Student: The target is an MPN domain-containing protein from teleost fish: MSEVELSCLAYVKMYLHASLFPRSSVNGLLLSSSLEEGSVCVTDCVPLLHSHLPLAMISQLALTQVDVWCSQTQQRIVGYYQANACLSNSSPTPVAFKMAEKIVEHYSNAVLLMIEGRKMSSGYRVPPIVVYEHKDSRWTLKDKHKIMLRQWEETRSIADQLLKSNDHTILVDFDSHLDDITKDWTNQKLNAKIMELASPANGNM

The starting antibody Fv is: VH: EVQLVQSGAEVKKPGESLRISCKGSGYTFTKYYISWVRQMPGKGLEWMGRIYPSNSKTNYSPSFQGHVTLSADKSISTAYLQWSSLKASDTAIYYCARLTPSIFEPMDSWGQGTLVTVSS VL: DIQMTQSPSSLSASVGDRVTITCRASQSVFYGLNWYQQKPGKAPKLLIYAAYYLQSGVPSRFSGRLSGTDFTLTISSLQPEDFATYYCQQSYSRPYTFGQGTKVEIK

The two are predicted to dock like this:
Amino acid sequence: MSEVELSCLAYVKMYLHASLFPRSSVNGLLLSSSLEEGSVCVTDCVPLLHSHLPLAMISQLALTQVDVWCSQTQQRIVGYYQANACLSNSSPTPVAFKMAEKIVEHYSNAVLLMIEGRKMSSGYRVPPIVVYEHKDSRWTLKDKHKIMLRQWEETRSIADQLLKSNDHTILVDFDSHLDDITKDWTNQKLNAKIMELASPANGNM
Amino acid sequence: EVQLVQSGAEVKKPGESLRISCKGSGYTFTKYYISWVRQMPGKGLEWMGRIYPSNSKTNYSPSFQGHVTLSADKSISTAYLQWSSLKASDTAIYYCARLTPSIFEPMDSWGQGTLVTVSS
Amino acid sequence: DIQMTQSPSSLSASVGDRVTITCRASQSVFYGLNWYQQKPGKAPKLLIYAAYYLQSGVPSRFSGRLSGTDFTLTISSLQPEDFATYYCQQSYSRPYTFGQGTKVEIK
């Protein structure tokens, strides 16, 4: 089965990224530490930009630094995500295709993920995302049944809780790192908080 | 330890077919691209193409498109380079190399090379 | 195709010398450049990837640098085992292309 699985960590970070910059387009990279036959397992993401996404030079710098960090941490860039500023339009833009094309050149199972901004505010039961796969030199929409987010209800609850408590302001994207190099674009602090909330034994009292 | 072990030297005549092999061990074979690189006698290195063994997807250098075929048998962790009709100009050493899972795809492990001699 | 032009094509140097090899790309490859060392009768060996980063097990006397489309490999203090041919290779855009090589010989 050519399924795409999203971890709690990856989804929550994408959701918080889009929520942190609700009037801007945002983008980022999808990572995997667990490459399995016949599926793409997205285990984490790296928020990249929230301003002027078409700037290719900044995107190439970010790709390089994320790629090297992935090599050092036994991860791989497996895709790209974007949320458009216009909430009613979740179609990939030219910049999204350009970035996804670069990734698929080096990982043939790469995915392009678009966040459905209109559905983020609806409290909808299904994840507000669509995924494209690269097939026959084109990006085609992947069937919803092949997109798996295990424990979706718990994942949604964690995302809403962090947003409500303003913990999403901890999130650092690469844009913010360029303004202040002391900010950790790997988000180890935020990752630890998400993982603590996702643990079945967490807060076992 | 990561190893790529190639099949032995070959002596062929123009027009003959040939398939040489590259067997990977010490790592998960299906997680890495395999590239093939040609080195003609006394010359530099030329990238020929690559294959992703998991799905058999290939990319060829235009210089080799239609002249060679790349394949893999993931059940035995082996990649292949094949000619349907050799030319004298195919005389060279052929290396297989594993690509690091990276957007910059460095060739982090290389086979020992296979000398192919094509003479009339 | 992206052409990679190495200079010099060969050089003679003594043990302890600082050696610099230059590779110029015909168009931007950003950080997508790798360096390899090849000794006679042996397969190439990865030294540096993504223009800057040393492969595991490579001595710290090797370093990489870029400026625009110009890339340099520097050996800060040449050792006897460093006499070899060095290749740059861009991996930014297919087909991947190598420089013609730089042979480093003992003086």

Where do they meet?

Tutor: Mainly along two helical stretches of the target, Met57 to Gln72 and Lys102 to His106. H: and L: mark the antibody's heavy and light chains, each numbered sequentially, and unprefixed residues are the target's. All structures and binding changes here are computed, not measured.

Student: The first step puts methionine in place of H:Ser102, which hydrogen-bonds to Asp67 from CDR-H3. Does it gain or lose affinity?

Tutor: It gains a great deal of predicted affinity and becomes the current lead. Methionine lies against Asp67, Val68 and Ser71, while neighbouring H:Ile103 adds contacts with the target's Ile77, Lys102 and Ile103. Broader packing probably outweighs the polar contacts lost.

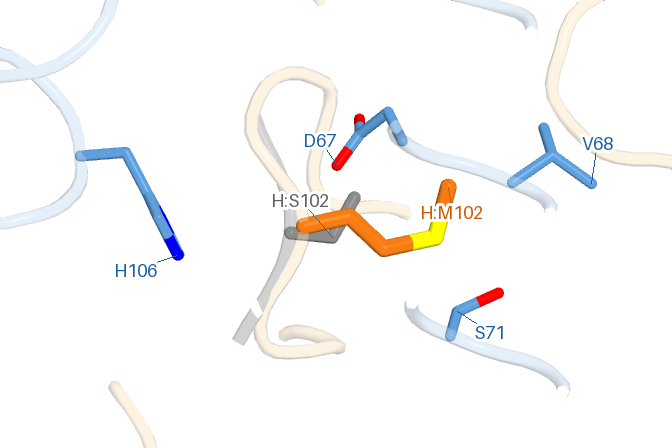
Methionine (orange) in place of H:Ser102 (gray), with target residues Asp67, Val68, Ser71 and His106 (blue). Here and below, any dashes link polar atoms that lie close in one sampled model; the text follows the consensus of the predictions, so the two can differ.

Student: How does tryptophan fare in place of H:Tyr33, which now grazes His106 from CDR-H1?

Tutor: It probably matches the current lead, and is not kept. The larger ring only brushes Glu105 and His106.

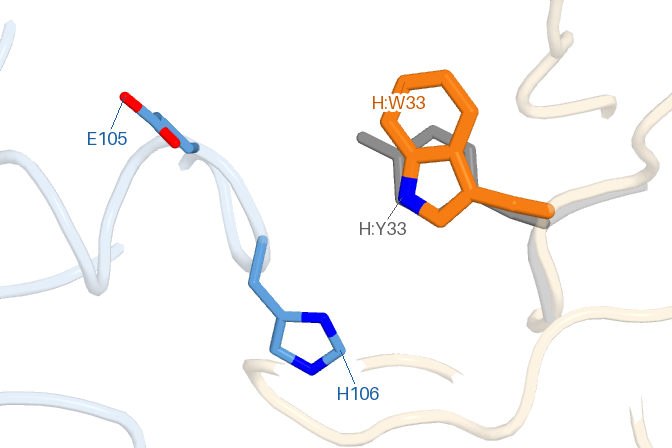
Tryptophan in place of H:Tyr33, with Glu105 and His106.

Student: Take arginine in place of H:Lys57, which skims Ser108, and glutamine in place of H:Glu105, which hydrogen-bonds to His106. How does the interaction change?

Tutor: It is predicted to be unaltered, so neither stays. Arginine hydrogen-bonds to Ser108, while glutamine rests on His106 without the bond, perhaps an even trade.

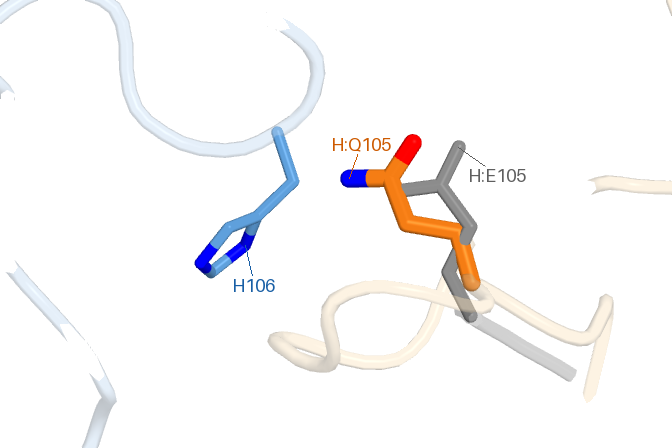
Glutamine in place of H:Glu105, with His106.

Student: H:Ser54 has no steady contact, while L:Tyr53 in CDR-L2 hydrogen-bonds to Gln65 and touches Val68. Would glycine in place of the serine and arginine in place of the tyrosine bind better or worse?

Tutor: Worse, by prediction, and both are dropped. Arginine keeps Val68 but not the Gln65 bond, L:Tyr49 leaves Val68, and glycine hardly reaches Glu37. The lost ring or a looser CDR-H2 could be responsible.

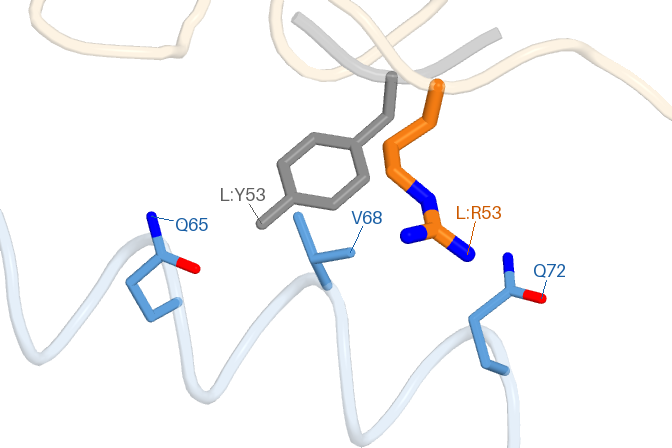
Arginine in place of L:Tyr53, with Gln65, Val68 and Gln72.

Student: L:Tyr31 covers Met57, Gln60, Leu61 and Thr64. What happens to affinity with arginine in place of both it and H:Ser54, asparagine in place of H:Glu105, and aspartate in place of L:Tyr53?

Tutor: Predicted affinity is conserved, and the current lead stands. L:Arg31 shifts to Gln65 and Val68, H:Arg54 meets Glu37, and H:Asn105 keeps the His106 bond. L:Asp53 makes little contact, but new hydrogen bonds elsewhere may compensate.

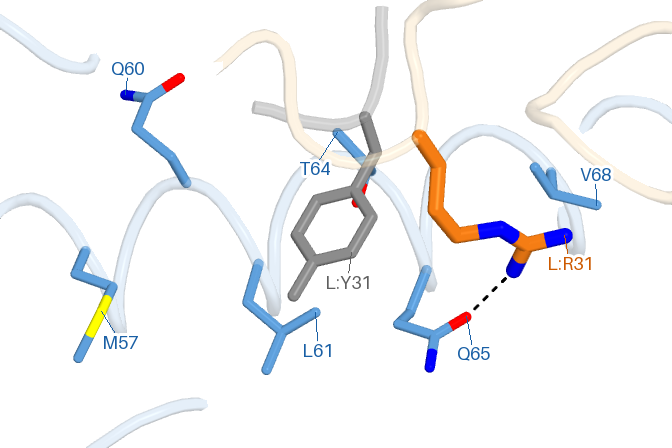
Arginine in place of L:Tyr31, with Met57, Gln60, Leu61, Thr64, Gln65 and Val68.

Student: Consider threonine in place of H:Asn55, near Ser108; glutamate in place of H:Phe104, on Leu63 and Thr64; phenylalanine in place of framework L:Tyr49, on Val68; and lysine in place of L:Tyr92, on Lys102. How does that compare?

Tutor: It probably underperforms by far, and is discarded. No reliable pose emerges, so contacts cannot explain it. Glutamate near Asp67 and lysine near Lys102 might each trade ring packing for charge repulsion.

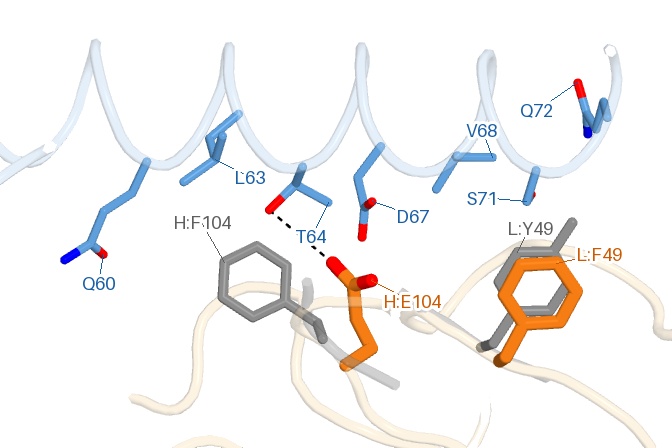
Glutamate in place of H:Phe104 and phenylalanine in place of L:Tyr49, with Leu63, Thr64, Asp67 and Val68.

Student: What does glutamine in place of H:Glu105, the His106 partner, do alone?

Tutor: It leaves the modelled interaction about as strong, so glutamate stays. Here glutamine both touches and hydrogen-bonds to His106, suggesting that the negative charge is dispensable.

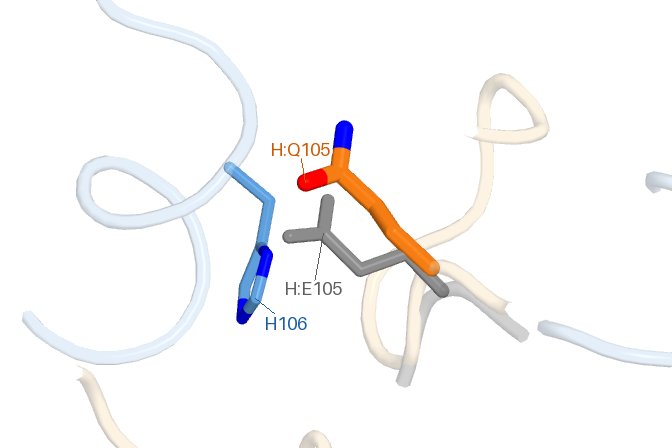
Glutamine in place of H:Glu105, beside His106.

Student: H:Arg50 hydrogen-bonds to the target's Glu105 backbone, H:Pro101 grazes Arg76, and in CDR-L3, L:Tyr92 holds Lys102 while L:Ser93 brushes it. Is binding better or worse with leucine, glutamine, phenylalanine and aspartate in their respective places?

Tutor: Better, as predicted here, and this becomes the current lead. L:Asp93 forms a salt bridge with Lys102. L:Phe92 keeps its backbone bond to Lys102 and settles on Gln60 and Thr64. H:Gln101 lies against Arg76, while H:Leu50 has no steady contact. The charge pair and added packing plausibly help, but no single mutation can take the credit.

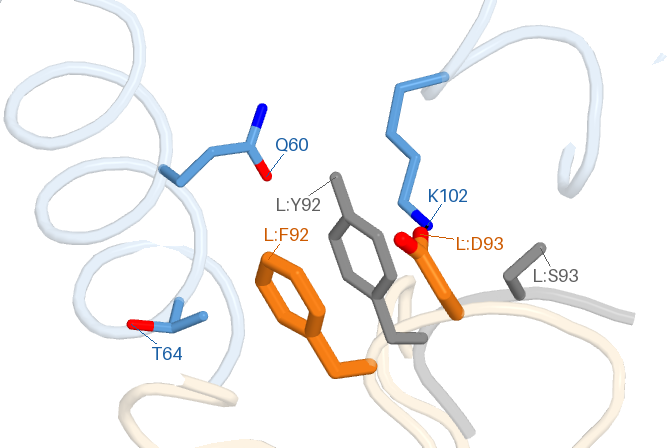
Phenylalanine in place of L:Tyr92 and aspartate in place of L:Ser93, with Gln60, Thr64 and Lys102.

Student: H:Ile103 nestles among the target's Asp67, Ile77, Lys102, Ile103 and His106, and L:Arg94 contacts Glu105 and His106. Does affinity rise or fall with valine in place of H:Ile103 and tyrosine in place of L:Arg94?

Tutor: Predicted affinity falls sharply, so neither is kept. Valine retains the backbone hydrogen bonds to Asp67 and His106 but, one carbon smaller, misses the target's Lys102 and Ile103. Tyrosine keeps arginine's partners but removes a positive charge beside Glu105. Either loss could matter.

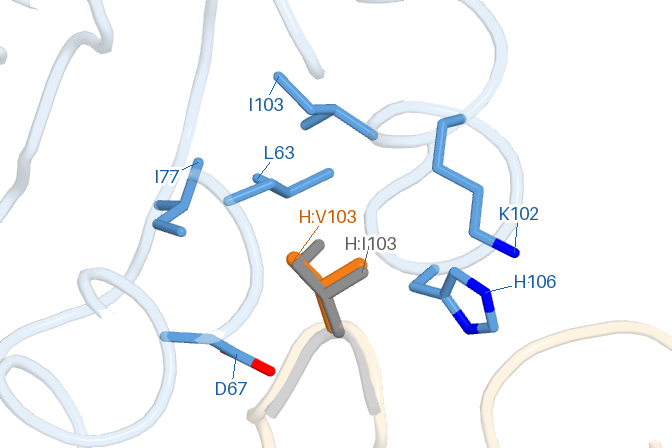
Valine in place of H:Ile103, with the target's Asp67, Ile77, Lys102, Ile103 and His106.

Student: How about leucine in place of H:Ile103, with phenylalanine in place of L:Tyr53, now on Val68 and Gln72?

Tutor: That probably underperforms the current lead, which stays. Phenylalanine keeps both contacts. Leucine reaches Leu63 but stops packing against the target's Asp67, Lys102 and Ile103, suggesting that this pocket is sensitive to branching as well as size.

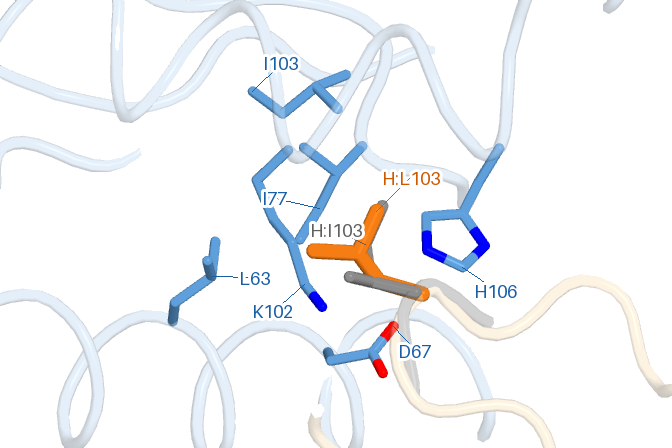
Leucine in place of H:Ile103, with Leu63, Asp67, Ile77, Lys102 and His106.

Student: H:Tyr33 now bonds to the Glu105 backbone and touches His106, while L:Tyr31 contacts Leu61, Thr64 and Gln65. How do tryptophan in place of the first and isoleucine in place of the second alter the interaction?

Tutor: The predicted interaction is enhanced, and both join the current lead. Tryptophan lies on His106 and hydrogen-bonds to its backbone, while isoleucine touches only Thr64. These contacts do not clearly explain the gain. Tryptophan alone is neutral in an earlier background, so the isoleucine or the changed surroundings may matter.

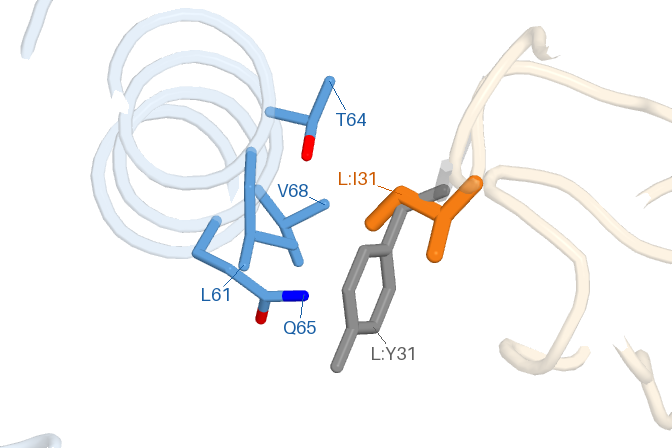
Isoleucine in place of L:Tyr31, with Leu61, Thr64, Gln65 and Val68.

Student: Would binding be better or worse with serine in place of L:Phe30, which covers Met57, Gln60 and Leu61 from CDR-L1, and tryptophan in place of L:Tyr96, which skims His106?

Tutor: Far worse in the prediction, and both are dropped. Serine scarcely reaches the helix, and tryptophan finds no steady contact. A small polar residue probably leaves the hydrophobic Met57 and Leu61 uncovered.

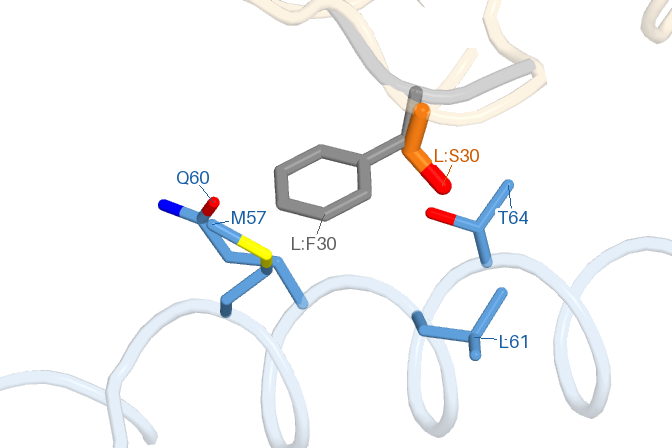
Serine in place of L:Phe30, with Met57, Gln60, Leu61 and Thr64.

Student: Take glycine in place of H:Tyr52, which lacks steady contact, threonine in place of H:Ile103 in its pocket, tyrosine in place of L:Phe30, and phenylalanine in place of L:Tyr96. Is affinity gained or lost?

Tutor: A large loss is predicted, and none is kept. The pose is too uncertain to read contacts. Polar threonine may suit the pocket poorly, though any of the four could contribute.

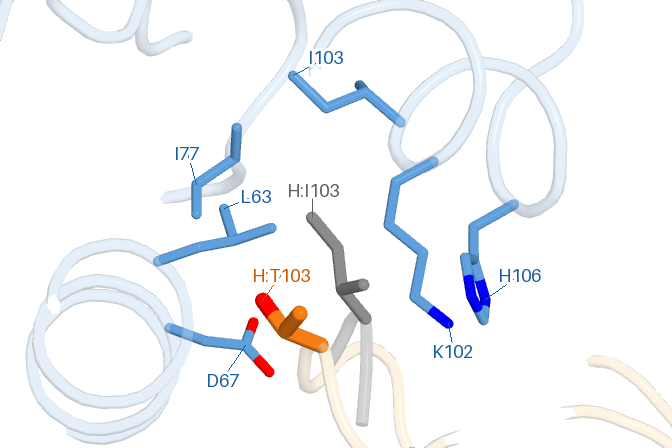
Threonine in place of H:Ile103, laid onto the earlier design's pose, with Leu63, Asp67, Ile77 and His106.

Student: Evaluate glutamate in place of H:Gln101, on Arg76; aspartate in place of H:Ile103; leucine in place of L:Phe30; and threonine in place of L:Asp93, the Lys102 partner.

Tutor: It probably falls far short of the current lead, which stands. Again there is no dependable pose. Burying a negative charge beside Asp67 and removing the salt bridge are plausible costs.

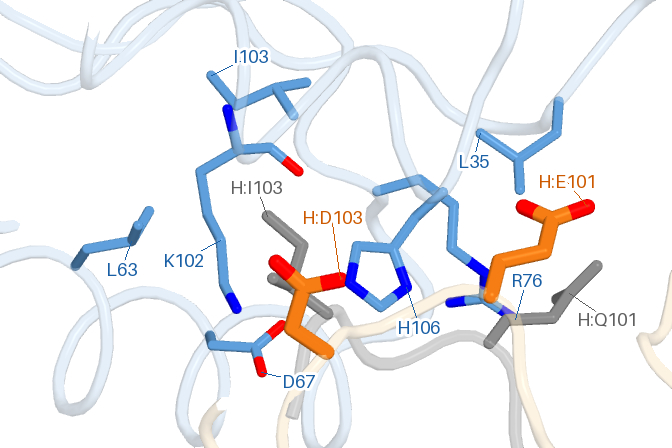
Aspartate in place of H:Ile103 and glutamate in place of H:Gln101, laid onto the earlier design's pose, with Asp67, Arg76, Lys102 and His106.

Student: Which design comes out best?

Tutor: The one carrying H:Trp33, H:Leu50, H:Gln101, H:Met102, L:Ile31, L:Phe92 and L:Asp93, predicted to bind far better than the start: VH: EVQLVQSGAEVKKPGESLRISCKGSGYTFTKYWISWVRQMPGKGLEWMGLIYPSNSKTNYSPSFQGHVTLSADKSISTAYLQWSSLKASDTAIYYCARLTQMIFEPMDSWGQGTLVTVSS VL: DIQMTQSPSSLSASVGDRVTITCRASQSVFIGLNWYQQKPGKAPKLLIYAAYYLQSGVPSRFSGRLSGTDFTLTISSLQPEDFATYYCQQSFDRPYTFGQGTKVEIK

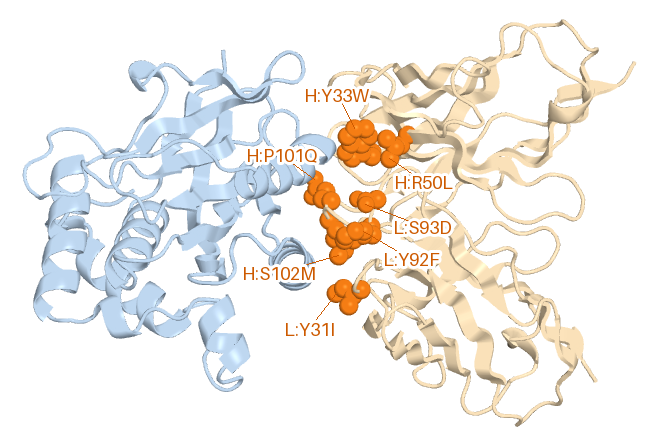
The final complex, target pale blue and binder pale orange, with side chains that differ from the start as orange spheres.

Student: What does this target want from a binder?

Tutor: The predictions favor a hydrophobic CDR-H3 tip: H:Met102 over Val68 and Ser71, H:Ile103 filling the pocket with backbone bonds to Asp67 and His106, and H:Phe104 on Leu63 and Thr64. Around it, they favor L:Phe30 over Met57 and Leu61, rings at L:53 on Val68 and H:33 on His106, and complementary charges, with L:Asp93 by Lys102 and L:Arg94 by Glu105. H:105 accepts either an acid or an amide.

Only the methionine's benefit is isolated, so the warnings rest on combined mutations. The predictions weigh against shrinking, reshaping or adding polarity to H:Ile103, and against trading the rings of H:Phe104 or L:Phe30 for charged or small polar side chains.